# Editing a nanobody against a bacterial UPF0235 protein

The target is the bacterial UPF0235 protein UR26_C0008G0009, or possibly one domain of it: MAVIFEVKVVPSSGCNKWVMDKSGKLKCYLKSAPERGLANYELISLIAKALKLTKMDVEIVSGQTSRNKKVKVLADIKLSDILEKLGVKDIDLGRQGNILG

The starting binder is a 120-residue nanobody: DVQLVESGGGLVQAGGSLGLSCAASGTTRIPYAMGWYRQAPGKQREMVATSFSNGGTEYADSAKGRFTISRDNAKNTVYLQMNSLKPEDTAVYYCNYLLQLGPGFFEEYWGQGTQVTVSS

Predicted structure:
Amino acid sequence: MAVIFEVKVVPSSGCNKWVMDKSGKLKCYLKSAPERGLANYELISLIAKALKLTKMDVEIVSGQTSRNKKVKVLADIKLSDILEKLGVKDIDLGRQGNILG
Amino acid sequence: DVQLVESGGGLVQAGGSLGLSCAASGTTRIPYAMGWYRQAPGKQREMVATSFSNGGTEYADSAKGRFTISRDNAKNTVYLQMNSLKPEDTAVYYCNYLLQLGPGFFEEYWGQGTQVTVSS
């Protein structure tokens, strides 16, 4: 059993963080520049570290040269646990617009 | 627990036909995608055919015109009709299910595989 999820990456940011966008899609802010390979390596490393997996258990299965990526995680882990361990935060759009503050 | 059980594999002569089926248990949900992959000795597992919940299908080039995927949502079962079989089609055939957890999130399940052997 594996979990596959879509991630939109935002490279060259000042921090690493995970947020959910207004459509429910996961975003990952990366410190690495957008050059191919650097951002991908950081993304895999962040996911593996957060989920306490090895890098061999985390694979980008599509979007190697795109900001919109699909990631496969070889683990029997619930979606809610993935989101918790990644530290996913809500973003300021969509549903959060009702609680601006 | 979701379990996938393949059936219909076996030995067939080149030019012959074979029907595979895969039944899912442990879920009443209609999967986002269900399909067939195969792996020959010493090769990587490859997609053969995929049936999507919206009615769409996708075939590998090697399968187009010879193989037909279909599904029965009431039985949570996917079928692969394989015609005009060639020795190159010899492989273990695996059933694959993608259950959607949310926008952009899927659980992937595999069956144990069924051997298809095409003799010349």

Residues are numbered sequentially along each chain, not by an antibody scheme. All structures and binding outcomes here are computed predictions, not measurements.

The starting design lays its CDR3 loop alongside a target strand. Binder G104, F106 and E108 form backbone hydrogen bonds with target E6, I4 and A2, and E108 also makes a salt bridge with target K72. Binder F105 rests against hydrophobic target residues F5, L26, L79 and L83, with L101 touching target L79 and Y109 touching target M1.

1. F106Y/E108D edits two strand-pairing residues: F106 lies on target I4, and E108 contacts target A2, I4 and K72. Predicted affinity goes down, and the best design so far stays. The variant has no reliable pose. The shorter aspartate might struggle to reach K72, but the added hydroxyl at 106 could also be responsible.

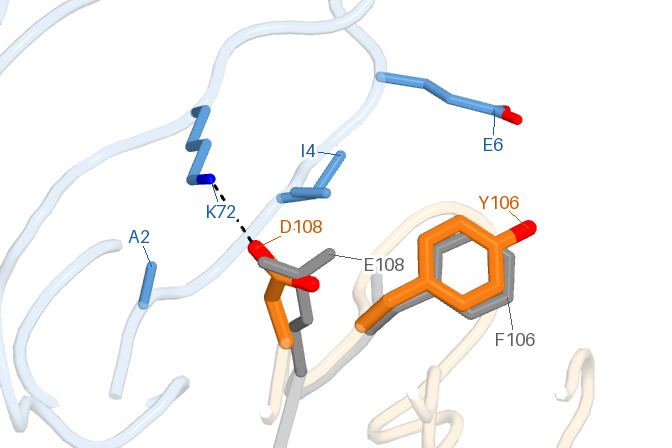
F106Y/E108D near target A2, I4, E6 and K72, with old side chains gray, new ones orange and target residues blue. Here and below, any dashes link polar atoms that lie close in one sampled model; the description keeps to bonds found in a majority of the models.

2. P31A/G102S changes a CDR1 residue and a CDR3 residue, neither in steady contact with the target. The variant is probably indistinguishable from the best design so far and is set aside. A31 still makes no steady contact, S102 only grazes target L79, and binder F105 picks up target M20, apparently to little effect.

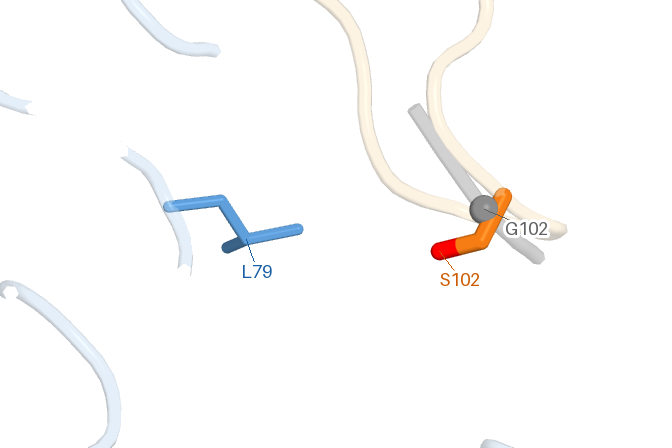
G102S beside target L79.

3. G104I/F106M replaces the glycine bonded to target E6 and the ring lying on target I4. The predicted grip is far looser than before, so the edits are dropped. No dependable pose emerges. A branched side chain may crowd position 104, or methionine may be a poor substitute for the ring.

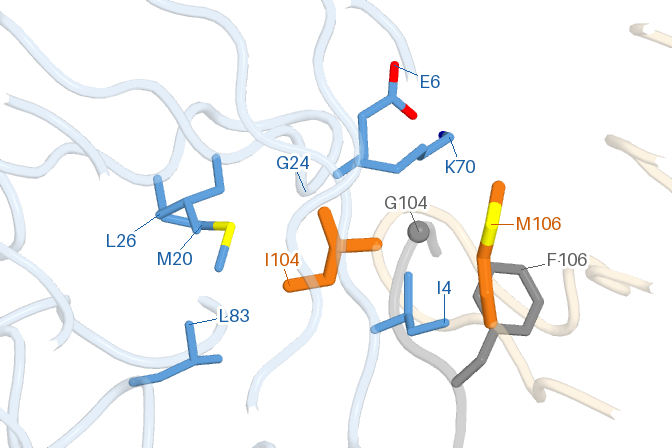
G104I/F106M with target I4, E6, M20, G24, L26, K70 and L83.

4. G104Y/F106W puts large aromatics at the same positions, opposite target E6 and I4. In terms of predicted binding, the variant is superior and becomes the best design so far. Both backbone bonds survive a shift in pose. Y104 now packs against target E6, S23, G24 and K25, while W106 spreads over target I4, F5, E6 and K70. Binder F105 trades target L83 for M20, and E108 leaves target I4. The rings probably help by covering more surface, though their shares cannot be separated here.

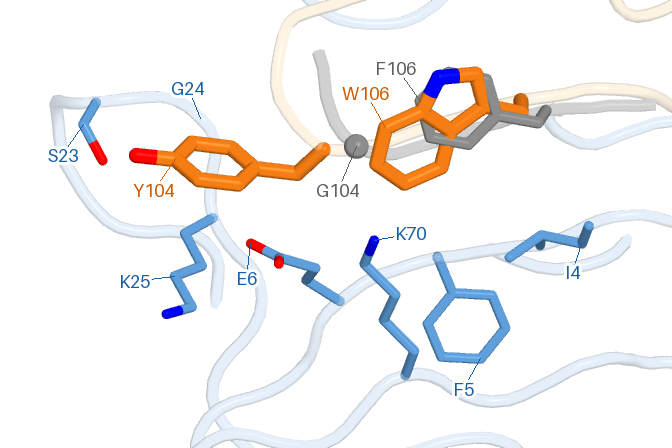
G104Y/F106W with target I4, F5, E6, S23, G24, K25 and K70.

5. F105H/Y109D alters F105, nestled among target F5, M20, L26, L79 and I99, and Y109, which touches target M1 and hydrogen-bonds to target K78. This variant is expected to bind far more loosely and is discarded. It cannot be placed with confidence. Polar histidine seems ill suited to that greasy patch, although the aspartate may contribute.

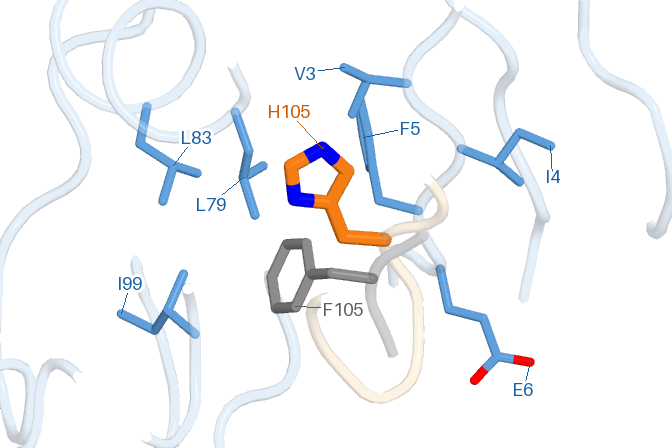
F105H laid onto the earlier pose, with target V3, I4, F5, E6, L79, L83 and I99.

6. W106M alone removes the indole covering target I4, F5, E6 and K70. The edit pushes predicted binding sharply downward, so W106 stays. No convincing pose remains. Hydrophobicity alone is evidently insufficient here, perhaps because a thin, flexible chain cannot cover a strand as a broad, rigid ring does.

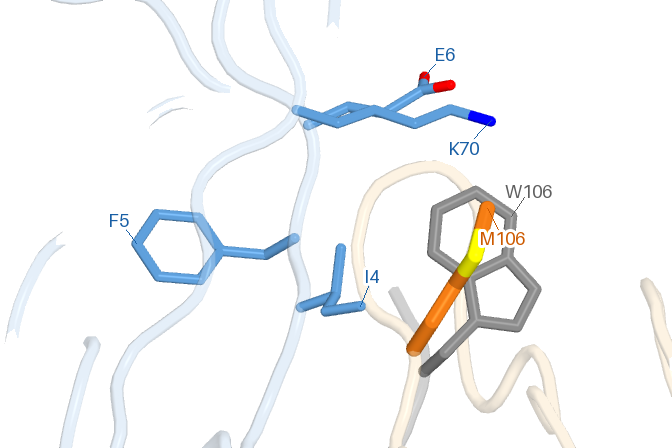
W106M with target I4, F5, E6 and K70.

7. Y109K replaces the tyrosine that contacts target M1 and K78. Predicted affinity is flat, and Y109 is retained. Lysine still lies against M1 but lacks the hydrogen bond to K78, which suggests that neither that bond nor the ring matters much.

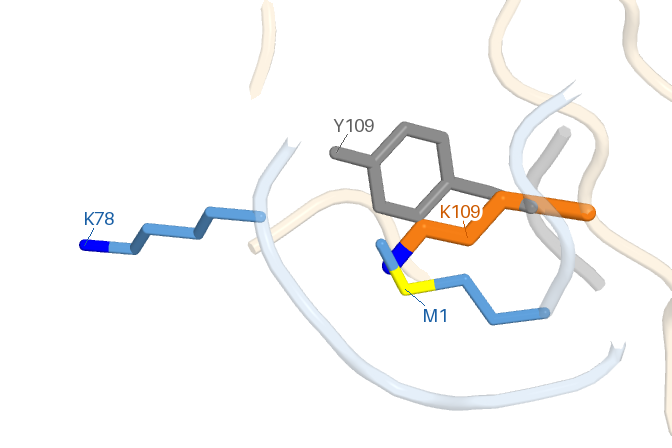
Y109K with target M1 and K78.

8. W106F/E107M shrinks the ring over target I4, F5, E6 and K70 and replaces a glutamate that brushes target M1, A2, V3, K78 and L79. Binding is probably far looser than for the best design so far, which stands. The pose becomes uncertain. Since F106 is compatible with the starting pose, the trouble may be methionine at 107, or a need for tryptophan once Y104 is present.

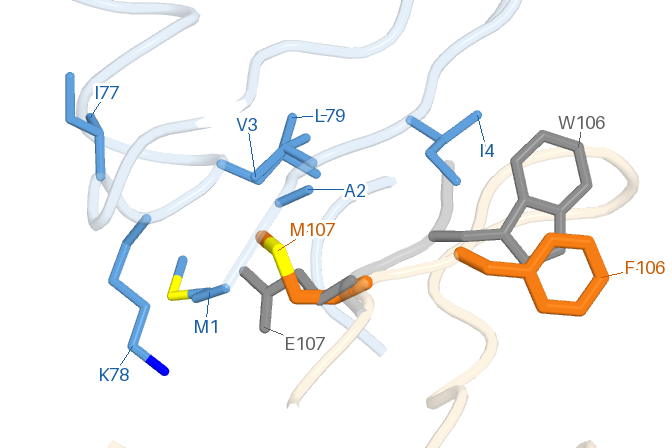
W106F/E107M laid onto the earlier pose, with target M1, A2, V3, I4, I77, K78 and L79.

9. G102L adds a side chain where glycine only skims target N98 and I99. The modelled grip is tighter than before, making this the best design so far. L102 packs against I99, while binder F105 regains target L83 and E108 regains target I4. Leucine plausibly extends the hydrophobic contact in a way that the small, polar serine of variant 2 cannot.

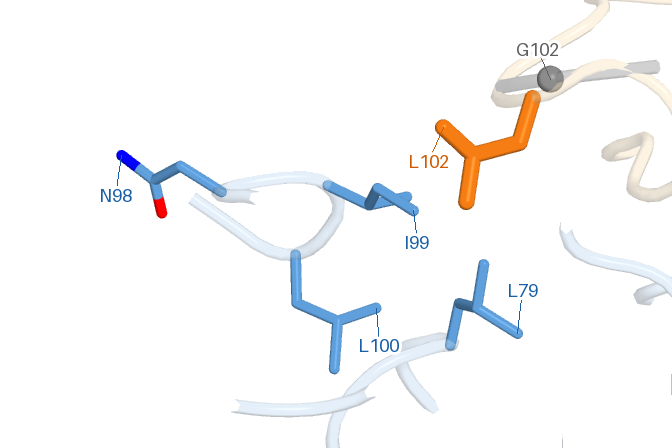
G102L with target L79, N98, I99 and L100.

10. Y104W/Y109I changes the tyrosine lying on target E6 and S23 through K25, and the one on target M1. For binding, the pair presumably makes the nanobody inferior, and it is not kept. W104 holds the E6 backbone bond but turns toward target F5, M20 and L79, adding a hydrogen bond to the G24 backbone. Binder F105 moves from target M20 and L26 to V3 and I82, L101 loses target L79, and I109 loses M1. Tryptophan may be competing for the space F105 uses, though the lost M1 contact could also count.

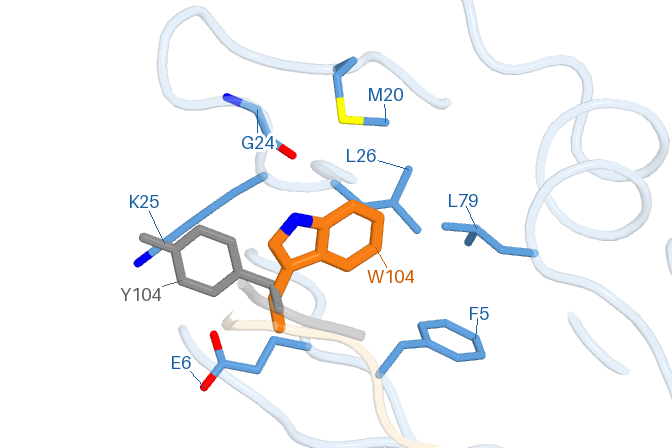
Y104W with target F5, E6, M20, G24, K25, L26 and L79.

11. Y109F removes the hydroxyl from the ring touching target M1. The variant is predicted to bind just like the best design so far, which is unchanged. F109 keeps the M1 contact, so the hydroxyl appears dispensable.

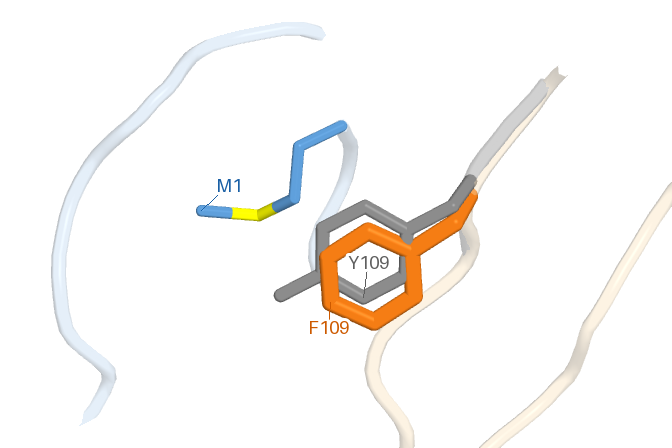
Y109F beside target M1.

12. E108I/Y109H replaces the glutamate that contacts target A2, I4 and K72, along with the tyrosine on target M1. Together they push computed binding far downward and are dropped. I108 keeps the A2 backbone bond and packs on A2 and I4, and H109 still touches M1. The conspicuous loss is the K72 salt bridge, the likeliest cause given that 109 accepts lysine and phenylalanine, although neither edit is tested alone.

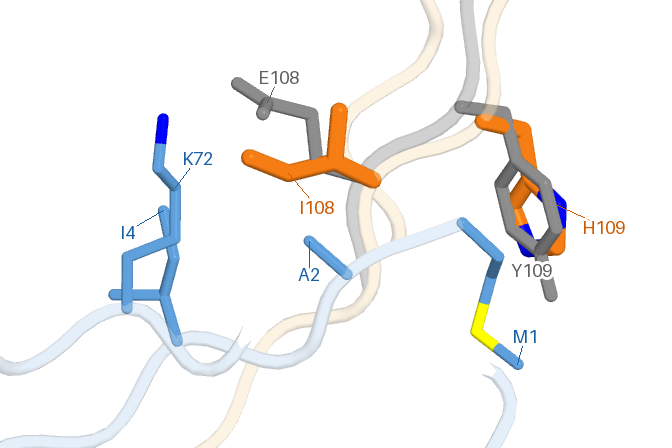
E108I/Y109H with target M1, A2, I4 and K72.

13. Y104Q/W106R puts flexible polar chains in place of the rings on target S23 through K25 and on target I4, F5 and K70. Predicted affinity falls steeply, and both rings stay. No trustworthy pose is found. Lost aromatic packing is a plausible cause, and arginine might also be repelled by K70.

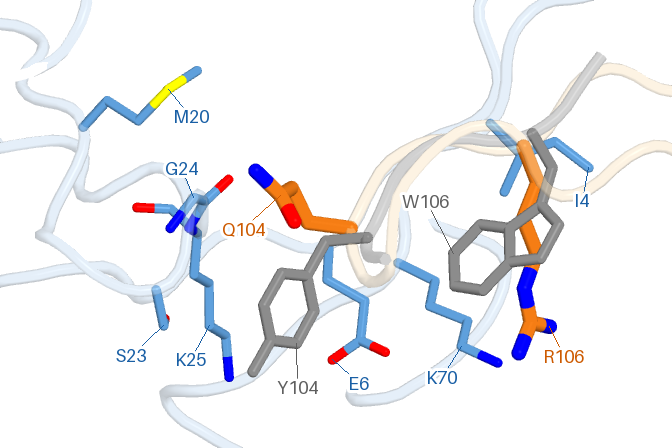
Y104Q/W106R laid onto the earlier pose, with target I4, E6, M20, S23, G24, K25 and K70.

14. W106S/E108R changes the indole across target I4, F5, E6 and K70 and the acid paired with target K72. This variant is probably much looser than the best design so far and is abandoned. Its placement is unresolved. Serine would cover little of the strand, and arginine would face a like charge, so either could explain the drop.

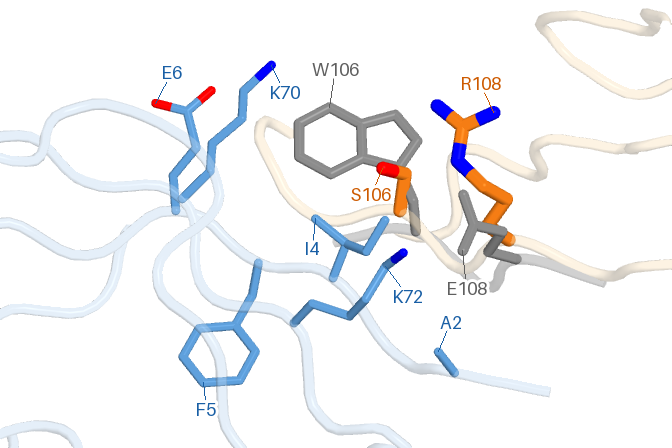
W106S/E108R laid onto the earlier pose, with target A2, I4, F5, E6, K70 and K72.

15. Y104S alone removes the ring against target E6, S23, G24 and K25. The expected grip is looser than before, so Y104 remains. Serine keeps the backbone bond and adds another hydrogen bond to E6, and binder E108 picks up target A2. The packing on S23 through K25 is gone, however, and it appears to be worth more than these gains.

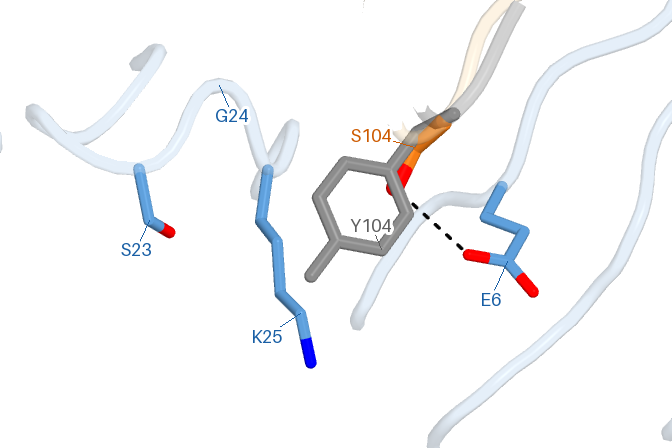
Y104S with target E6, S23, G24 and K25.

16. M34W/E107A edits a CDR1 methionine with no steady target contact and a glutamate that lightly touches target A2 and V3. In predicted binding the variant is superior, and it becomes the best design so far. W34 makes no steady contact either, and A107 merely grazes A2. The contacts do not explain the gain, and neither edit can be credited alone.

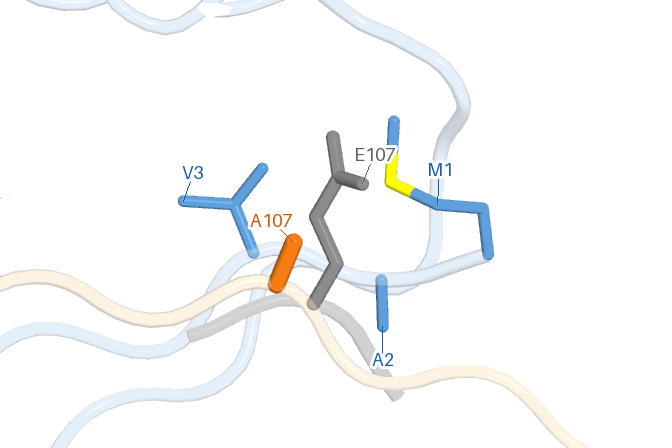
E107A with target M1, A2 and V3.

17. Y104W/A107S replaces the tyrosine on target E6 and S23 through K25, and the alanine grazing target A2. The variant is predicted to bind more loosely and is not carried forward. S107 only brushes target A2 and V3. W104 bonds to the target's E6 and G24 backbone but reaches into F5, M20, L26 and L79. Binder L101 and L102 lose L79, and F105 gives up M20 for target V3 and I82. The resemblance to variant 10 suggests that tryptophan displaces its neighbors, though it is never tested alone.

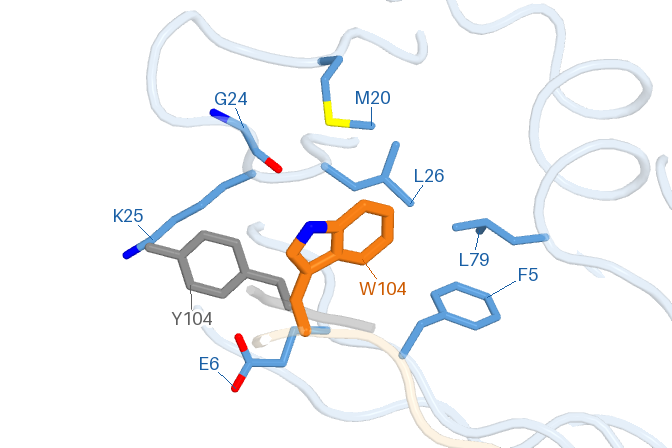
Y104W with target F5, E6, M20, G24, K25, L26 and L79.

The best design overall is variant 16, carrying M34W/G102L/G104Y/F106W/E107A: DVQLVESGGGLVQAGGSLGLSCAASGTTRIPYAWGWYRQAPGKQREMVATSFSNGGTEYADSAKGRFTISRDNAKNTVYLQMNSLKPEDTAVYYCNYLLQLLPYFWAEYWGQGTQVTVSS

It is predicted to bind far better than the starting design, with moderate confidence in the modelled interface.

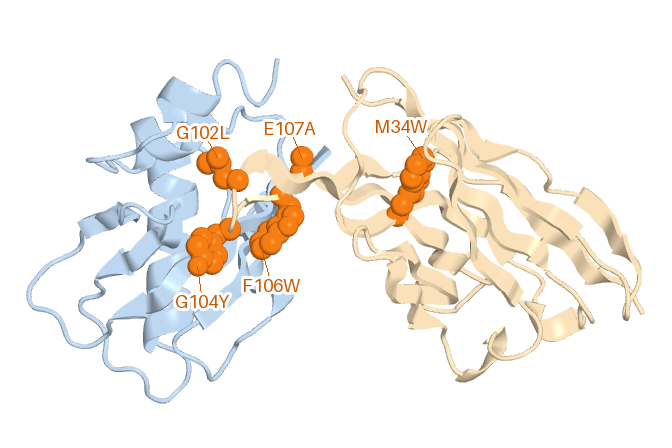
The whole final complex, with the target pale blue, the binder pale orange and side chains that differ from the start as orange spheres.

The predictions favor a CDR3 that pairs its backbone at 104, 106 and 108 with target E6, I4 and A2. They favor tyrosine at 104 against target S23 through K25, tryptophan at 106 across target I4, F5 and K70, and glutamate at 108 facing target K72. Binder F105, L101 and L102 supply hydrophobic side chains for the patch around target L79, with L102 also reaching target I99. Position 109 is more forgiving, with tyrosine, phenylalanine and lysine all resting on target M1. A107 and W34 are favored as a pair, for reasons that remain unclear.

The predictions argue against methionine at 106 and serine at 104. Less directly, because the edits come in pairs, they also discourage tryptophan at 104, polar replacements at 105 or 106, and shortening, removing or reversing the acid at 108.